# Substitutions in a nanobody against PTS system transporter subunit IIA

The target is PTS system transporter subunit IIA from Lactobacillaceae: MNNVANFVDVVTAFDIDADSKEEAIKAVITKLDAAGKLLDKEKFQADVFAREAELPTYIGFGFGLPHSQSDYVKDATIGIGKLTHPVEWNDGKKADFIFLIAVPYGGKENTHLKILANLSRLLMHDDFRDKLRSTSETEVRDLLMASQNPHRSE

The starting nanobody, numbered sequentially rather than by an antibody scheme: DVQLVESGGGLVQPGGSLRLSCAASGDIYTIYLAGWYRQAPGKQRELVATILSNGSADYADSVKGRFTISRDNAKNTVYLQMNSLRPEDTAVYYCNADIRPRSGTIDDYWGQGTLVTVSS

Predicted starting complex, target first:
Amino acid sequence: MNNVANFVDVVTAFDIDADSKEEAIKAVITKLDAAGKLLDKEKFQADVFAREAELPTYIGFGFGLPHSQSDYVKDATIGIGKLTHPVEWNDGKKADFIFLIAVPYGGKENTHLKILANLSRLLMHDDFRDKLRSTSETEVRDLLMASQNPHRSE
Amino acid sequence: DVQLVESGGGLVQPGGSLRLSCAASGDIYTIYLAGWYRQAPGKQRELVATILSNGSADYADSVKGRFTISRDNAKNTVYLQMNSLRPEDTAVYYCNADIRPRSGTIDDYWGQGTLVTVSS
């Protein structure tokens, strides 16, 4: 068991058959809610879309990182979504993999920022992306948990 | 031979403003996620703000509303506009960026830091 101080729960949603970014995000949020991670599914969804509307969370390489720090999150969680086909995320750039970051207020300071930066850094490495794209849904949680380290910005 | 160099630090009174720059030099193909960190004397380095290649930005709670991160991809430069500065903002500020060189793999790079002192 990994006891790293900044670990969060992981929920997975593979084989998402969505035609848009919005449908893909909703599918992951539905899994978070089914796992008991949200206090209010629709209000959390609105918070995520409000942040996404500021500027799309496309980080490159087919990945989107929709996120919100929200009053409607019970437990800090990463929702890992894998789509059956890529959908538009940012000005002609498509994503087929999503890391949805759900963080409550009042938790550890700047958890949302630490998670975003740590995931972005991991996803920039070719070898990590190759492992991620070849890993099964049942193993992806363990892959992410084993790869998560405290960020130097503690 | 990719390098990040911060500039724009200095001494400023509380309530003042500074703009930090982080210029990336060398054979650069793309800058992906970039960010500003700070380290006050005797404290651990902390993340202040991040910016994605498309300008999408996120902030630490302590600076949200006062600081603005931005970037100019044509100049390979990342900025931090710091307004309404407080004594607790005193720190060495470092930029960090995930960079793909034109030849090679993506890696993260750090600047040397620029000192910001907020004191009356």

Every structure and binding outcome here is a computed prediction, not a measurement.

## Round 1: position 33

The variant with phenylalanine in place of Leu33, in CDR1, is a keeper: it is predicted to bind better and becomes the current lead. Leucine rests against the target's Ser120, while the ring also reaches Ala117, probably covering that helix more fully. Nearby, the target's Arg121 trades a salt bridge with binder Asp98 for one with Asp108 and gains a hydrogen bond from Tyr37.

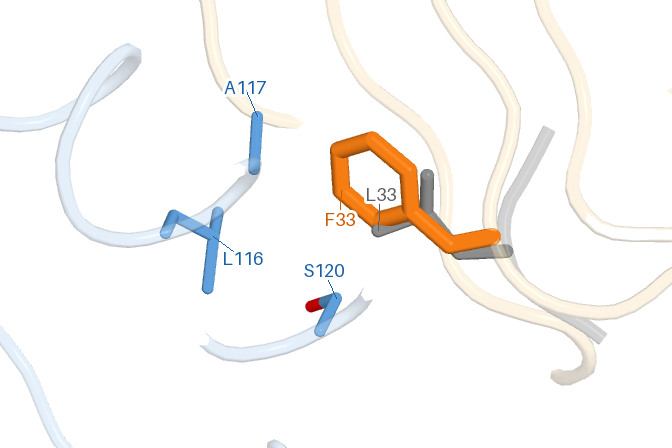
Phenylalanine (orange) in place of Leu33 (gray), with target residues Leu116, Ala117 and Ser120 in blue. Dashes in these pictures mark polar contacts in a single prediction; the text follows the consensus of the predictions, so the two can differ.

## Round 2: position 50

For this binder, isoleucine in place of Thr50 in CDR2 is predicted to be binding-neutral, so threonine stays. Threonine only grazes the target's Leu113 and Leu116, whereas isoleucine settles against both and Ala117. However, binder Leu52 loses the target's Thr57 and Ile59, which may offset the added packing.

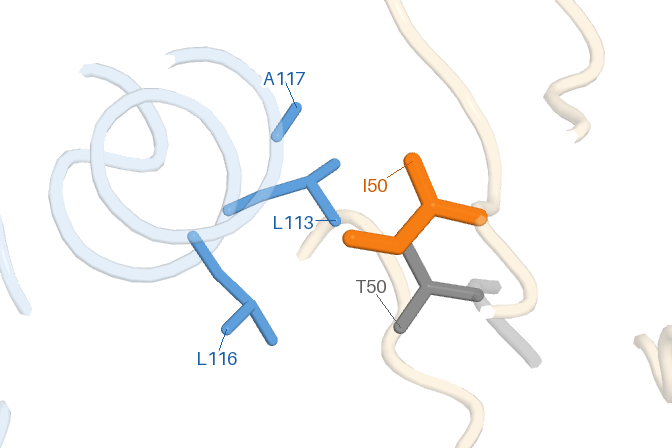
Isoleucine in place of Thr50, with target Leu113, Leu116 and Ala117.

## Round 3: position 33

Put simply, tyrosine in place of Phe33 makes the modelled binder stick far less tightly, and it is discarded. Both rings meet the target's Ala117 and Ser120, so those contacts don't explain the loss. The added hydroxyl may fit poorly here. Elsewhere, binder Leu52 and Asp98 lose packing against the target's Thr57 and Met124, respectively.

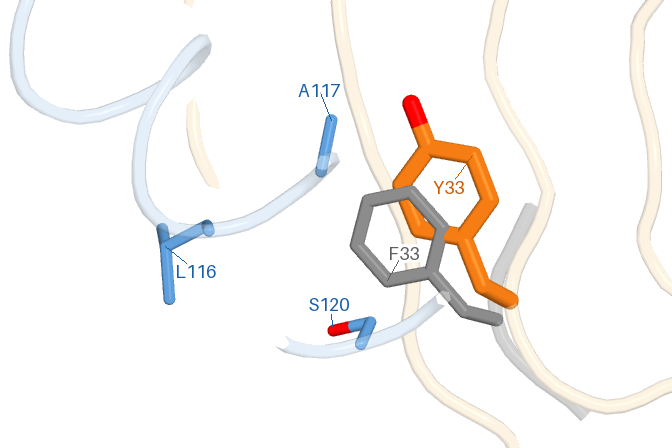
Tyrosine in place of Phe33, with target Leu116, Ala117 and Ser120.

## Round 4: position 106

Here's my read on valine in place of Ile106 in CDR3: probably no real difference in predicted affinity. The shorter side chain keeps the target's Met124 and exchanges Phe61 for His125, apparently an even trade. The current lead stands.

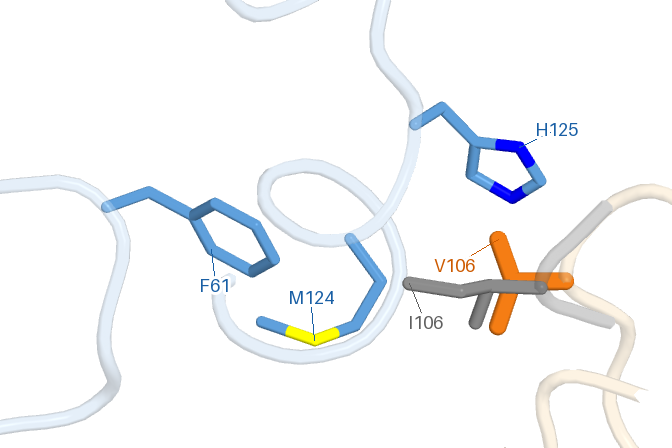
Valine in place of Ile106, with target Phe61, Met124 and His125.

## Round 5: position 108

The outcome of serine in place of Asp108 in CDR3 is a predicted loss of binding, so aspartate stays. Aspartate forms a salt bridge with the target's Arg121, which the short, uncharged serine hardly reaches. Losing that charge pair is the likely cost.

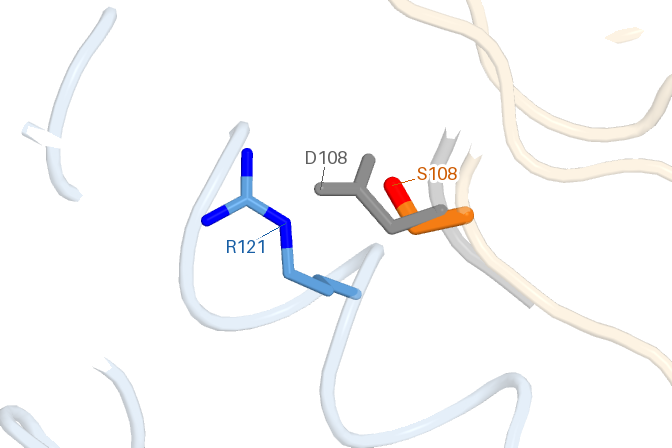
Serine in place of Asp108, with target Arg121.

## Round 6: position 106

The variant with proline in place of Ile106 is predicted to bind better and becomes the current lead. Proline keeps the target's Met124 but gives up Phe61. Meanwhile, binder Arg100 gains a salt bridge with the target's Asp126, Thr50 meets Leu113, and Leu47 takes over from Asp61 in a backbone hydrogen bond to Asn110. Since proline restricts the backbone, the benefit may come from loop shape.

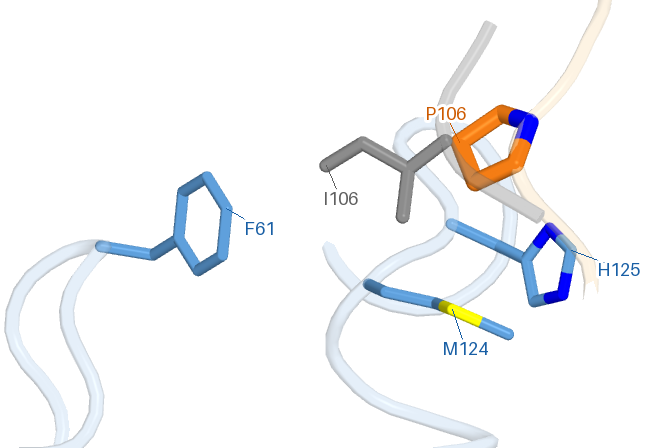
Proline in place of Ile106, with target Phe61, Met124 and His125.

## Round 7: position 32

For this binder, phenylalanine in place of Tyr32 in CDR1 is predicted to help binding, and it joins the current lead. Tyrosine contacts the target's Phe61 and Met124. Without the hydroxyl, the ring also reaches Ile59, Ser120 and Leu123, suggesting a snugger fit in a largely hydrophobic patch. Binder Arg100 moves from the target's Asp126 to Phe61, and Asp61 gains a hydrogen bond to Gln69.

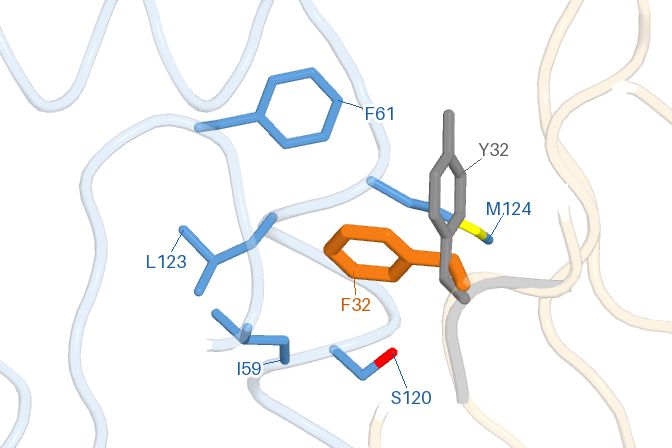
Phenylalanine in place of Tyr32, with target Ile59, Phe61, Ser120, Leu123 and Met124.

## Round 8: position 33

Put simply, isoleucine in place of Phe33 is expected to loosen the binder's grip greatly, so phenylalanine stays. The ring now spans the target's Leu116, Ala117 and Ser120, but isoleucine misses Ala117, as leucine did. Neighboring binder Phe32 also loses the target's Ile59, Ser120 and Leu123. With tyrosine faring poorly too, this site seems to prefer a flat, wholly nonpolar ring.

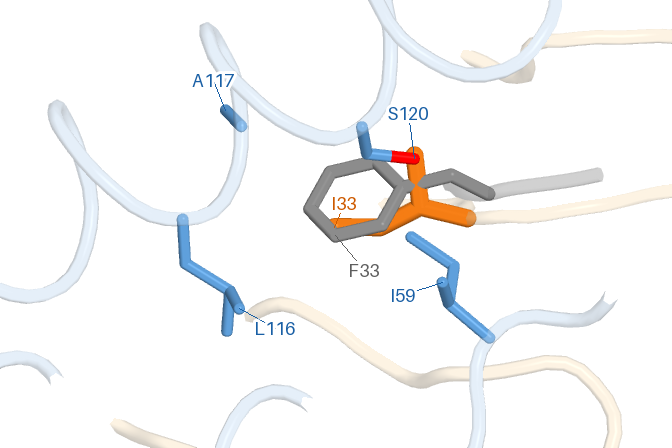
Isoleucine in place of Phe33, with target Ile59, Leu116, Ala117 and Ser120.

## Round 9: position 55

My read on phenylalanine in place of Gly55 in CDR2: probably a large loss in predicted affinity, so it is dropped. Neither residue does more than brush the target's Leu55. Binder Ser56 loses its hydrogen bond to that leucine's backbone, and Asp61 and Arg100 lose the target's Gln69 and Phe61. The bulky ring may disturb the loop while offering nothing in return.

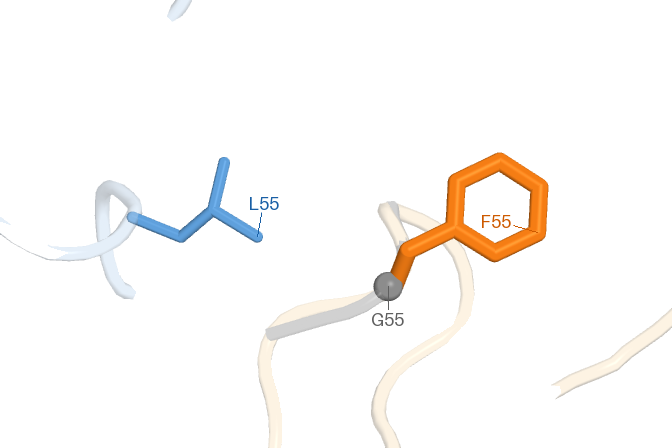
Phenylalanine in place of binder Gly55, with target Leu55.

## Round 10: position 53

The outcome of tyrosine in place of Ser53 in CDR2 is no real change in computed binding. Serine only skims the target's Ile59, and tyrosine finds no stable partner, so this side chain probably contributes little. Serine remains.

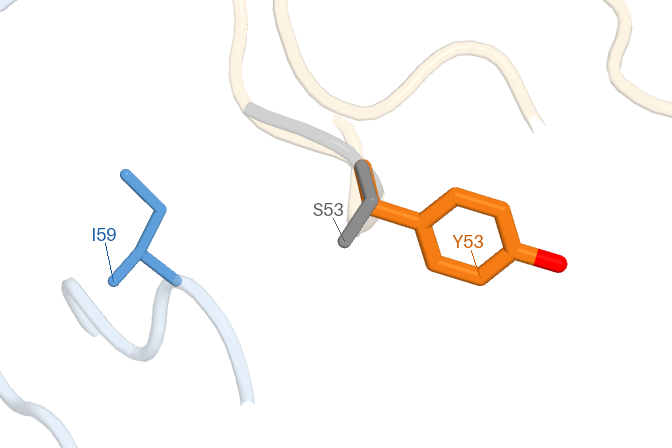
Tyrosine in place of Ser53, with target Ile59.

## Round 11: position 32

The variant with asparagine in place of Phe32 is one to drop: it is predicted to bind far worse. Of the ring's target partners, asparagine keeps only Met124, abandoning Ile59, Phe61, Ser120 and Leu123. A small polar amide presumably cannot fill this greasy patch.

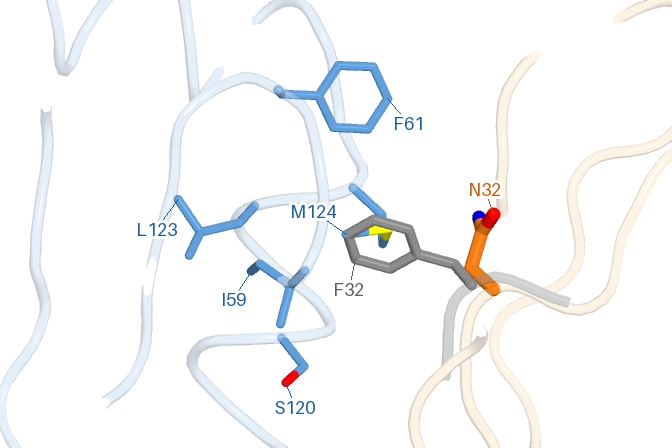
Asparagine in place of Phe32, with target Ile59, Phe61, Ser120, Leu123 and Met124.

## Round 12: position 107

For this binder, glutamine in place of Asp107 in CDR3 is binding-neutral in the model and is not carried forward. Both residues make only glancing contact with the target's Met124. Unlike neighboring Asp108, this aspartate has no salt bridge to lose, which likely makes its charge dispensable.

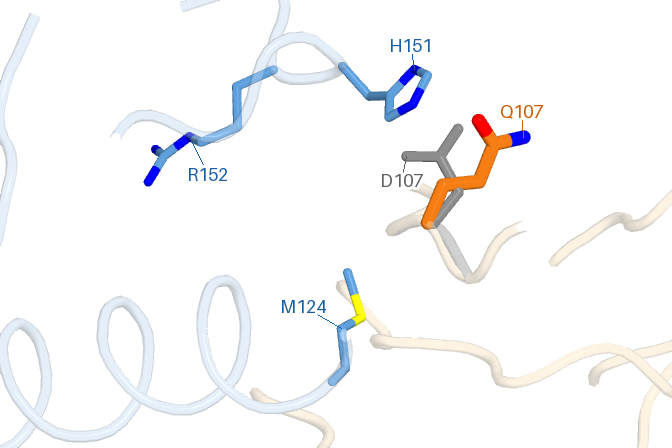
Glutamine in place of Asp107, with target Met124, His151 and Arg152.

## Round 13: position 55

Put simply, serine in place of Gly55 is predicted to leave the binder sticking just as before, and glycine stays. Contact with the target's Leu55 remains marginal. Binder Asp61 again loses its hydrogen bond to the target's Gln69, so that bond seems expendable. Phenylalanine's problem in round 9 was more likely its bulk than the removal of glycine.

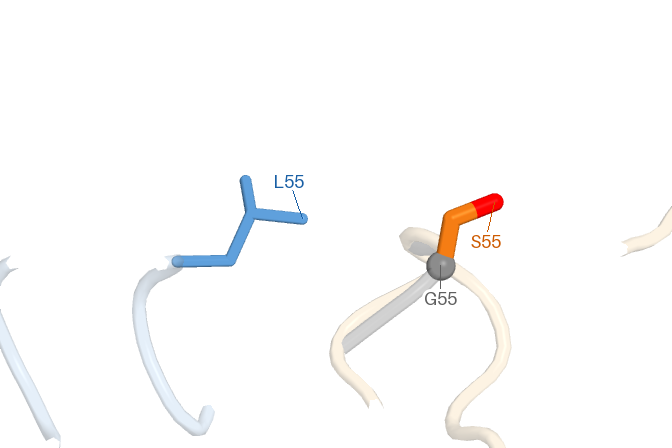
Serine in place of binder Gly55, with target Leu55.

## Round 14: position 56

Here's my read on leucine in place of Ser56 in CDR2: probably a steep fall in predicted affinity, leaving the current lead unchanged. Serine hydrogen-bonds to the target's Arg51 and the backbone of Leu55. Leucine leans against both residues and Thr57 but has no hydroxyl to make those bonds. The new packing appears to be a poor replacement, and binder Leu52 also loses the target's Thr57.

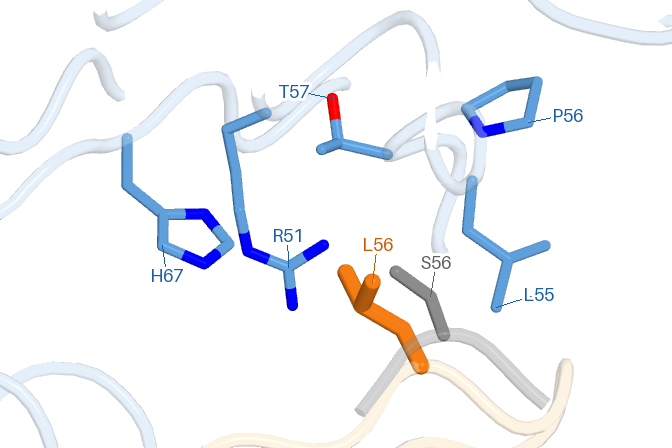
Leucine in place of Ser56, with target Arg51, Leu55, Pro56, Thr57 and His67.

## Round 15: position 106

The outcome of isoleucine in place of Pro106, restoring the original residue, is a large predicted loss of binding, so proline stays. Either residue contacts the target's Met124, but with isoleucine, binder Phe32 loses the target's Ile59, Ser120 and Leu123. This suggests that proline helps Phe32 seat properly, perhaps by shaping CDR3.

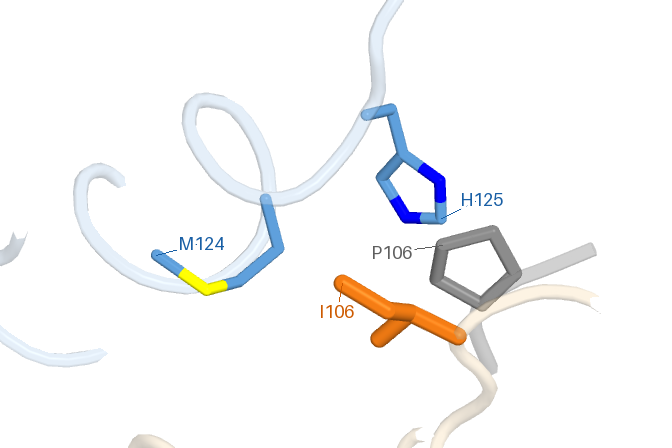
Isoleucine in place of Pro106, with target Met124 and His125.

## What this target wants

The best design overall comes from round 7 and carries Phe32, Phe33 and Pro106. It is predicted to bind far better than the starting nanobody, with a confidently modelled interface.

Its sequence: DVQLVESGGGLVQPGGSLRLSCAASGDIYTIFFAGWYRQAPGKQRELVATILSNGSADYADSVKGRFTISRDNAKNTVYLQMNSLRPEDTAVYYCNADIRPRSGTPDDYWGQGTLVTVSS

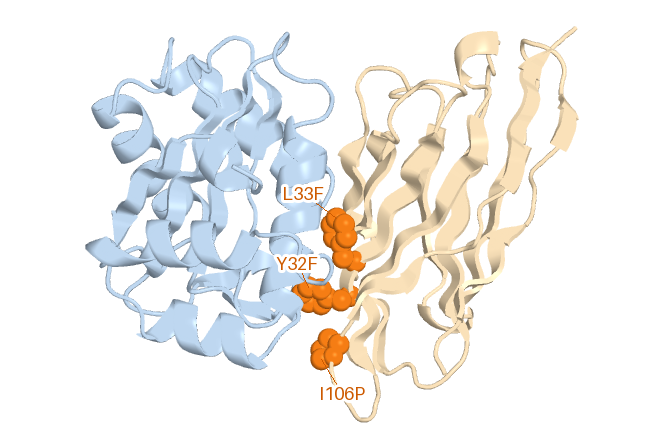
The final complex, with the target in pale blue, the binder in pale orange and the side chains that differ from the start as orange spheres.

The predictions favor nonpolar aromatic rings in CDR1: Phe32 in the patch around the target's Ile59, Phe61, Leu123 and Met124, and Phe33 against Leu116, Ala117 and Ser120. In CDR3, they favor proline at 106 and a negative charge at 108, facing the target's Arg121.

In CDR2, they favor a small hydrogen-bonding residue at 56, beside the target's Arg51. Binder Asp58 also pairs with that arginine, and Asn96 and Asp98 engage Arg121, though none of these was varied. Positions 50, 53 and 107 tolerate the substitutions tried without a predicted gain.

The predictions argue against hydroxyl-bearing rings or smaller side chains at 32 and 33, a bulky residue at 55, and giving up the polar contacts at 56 or 108.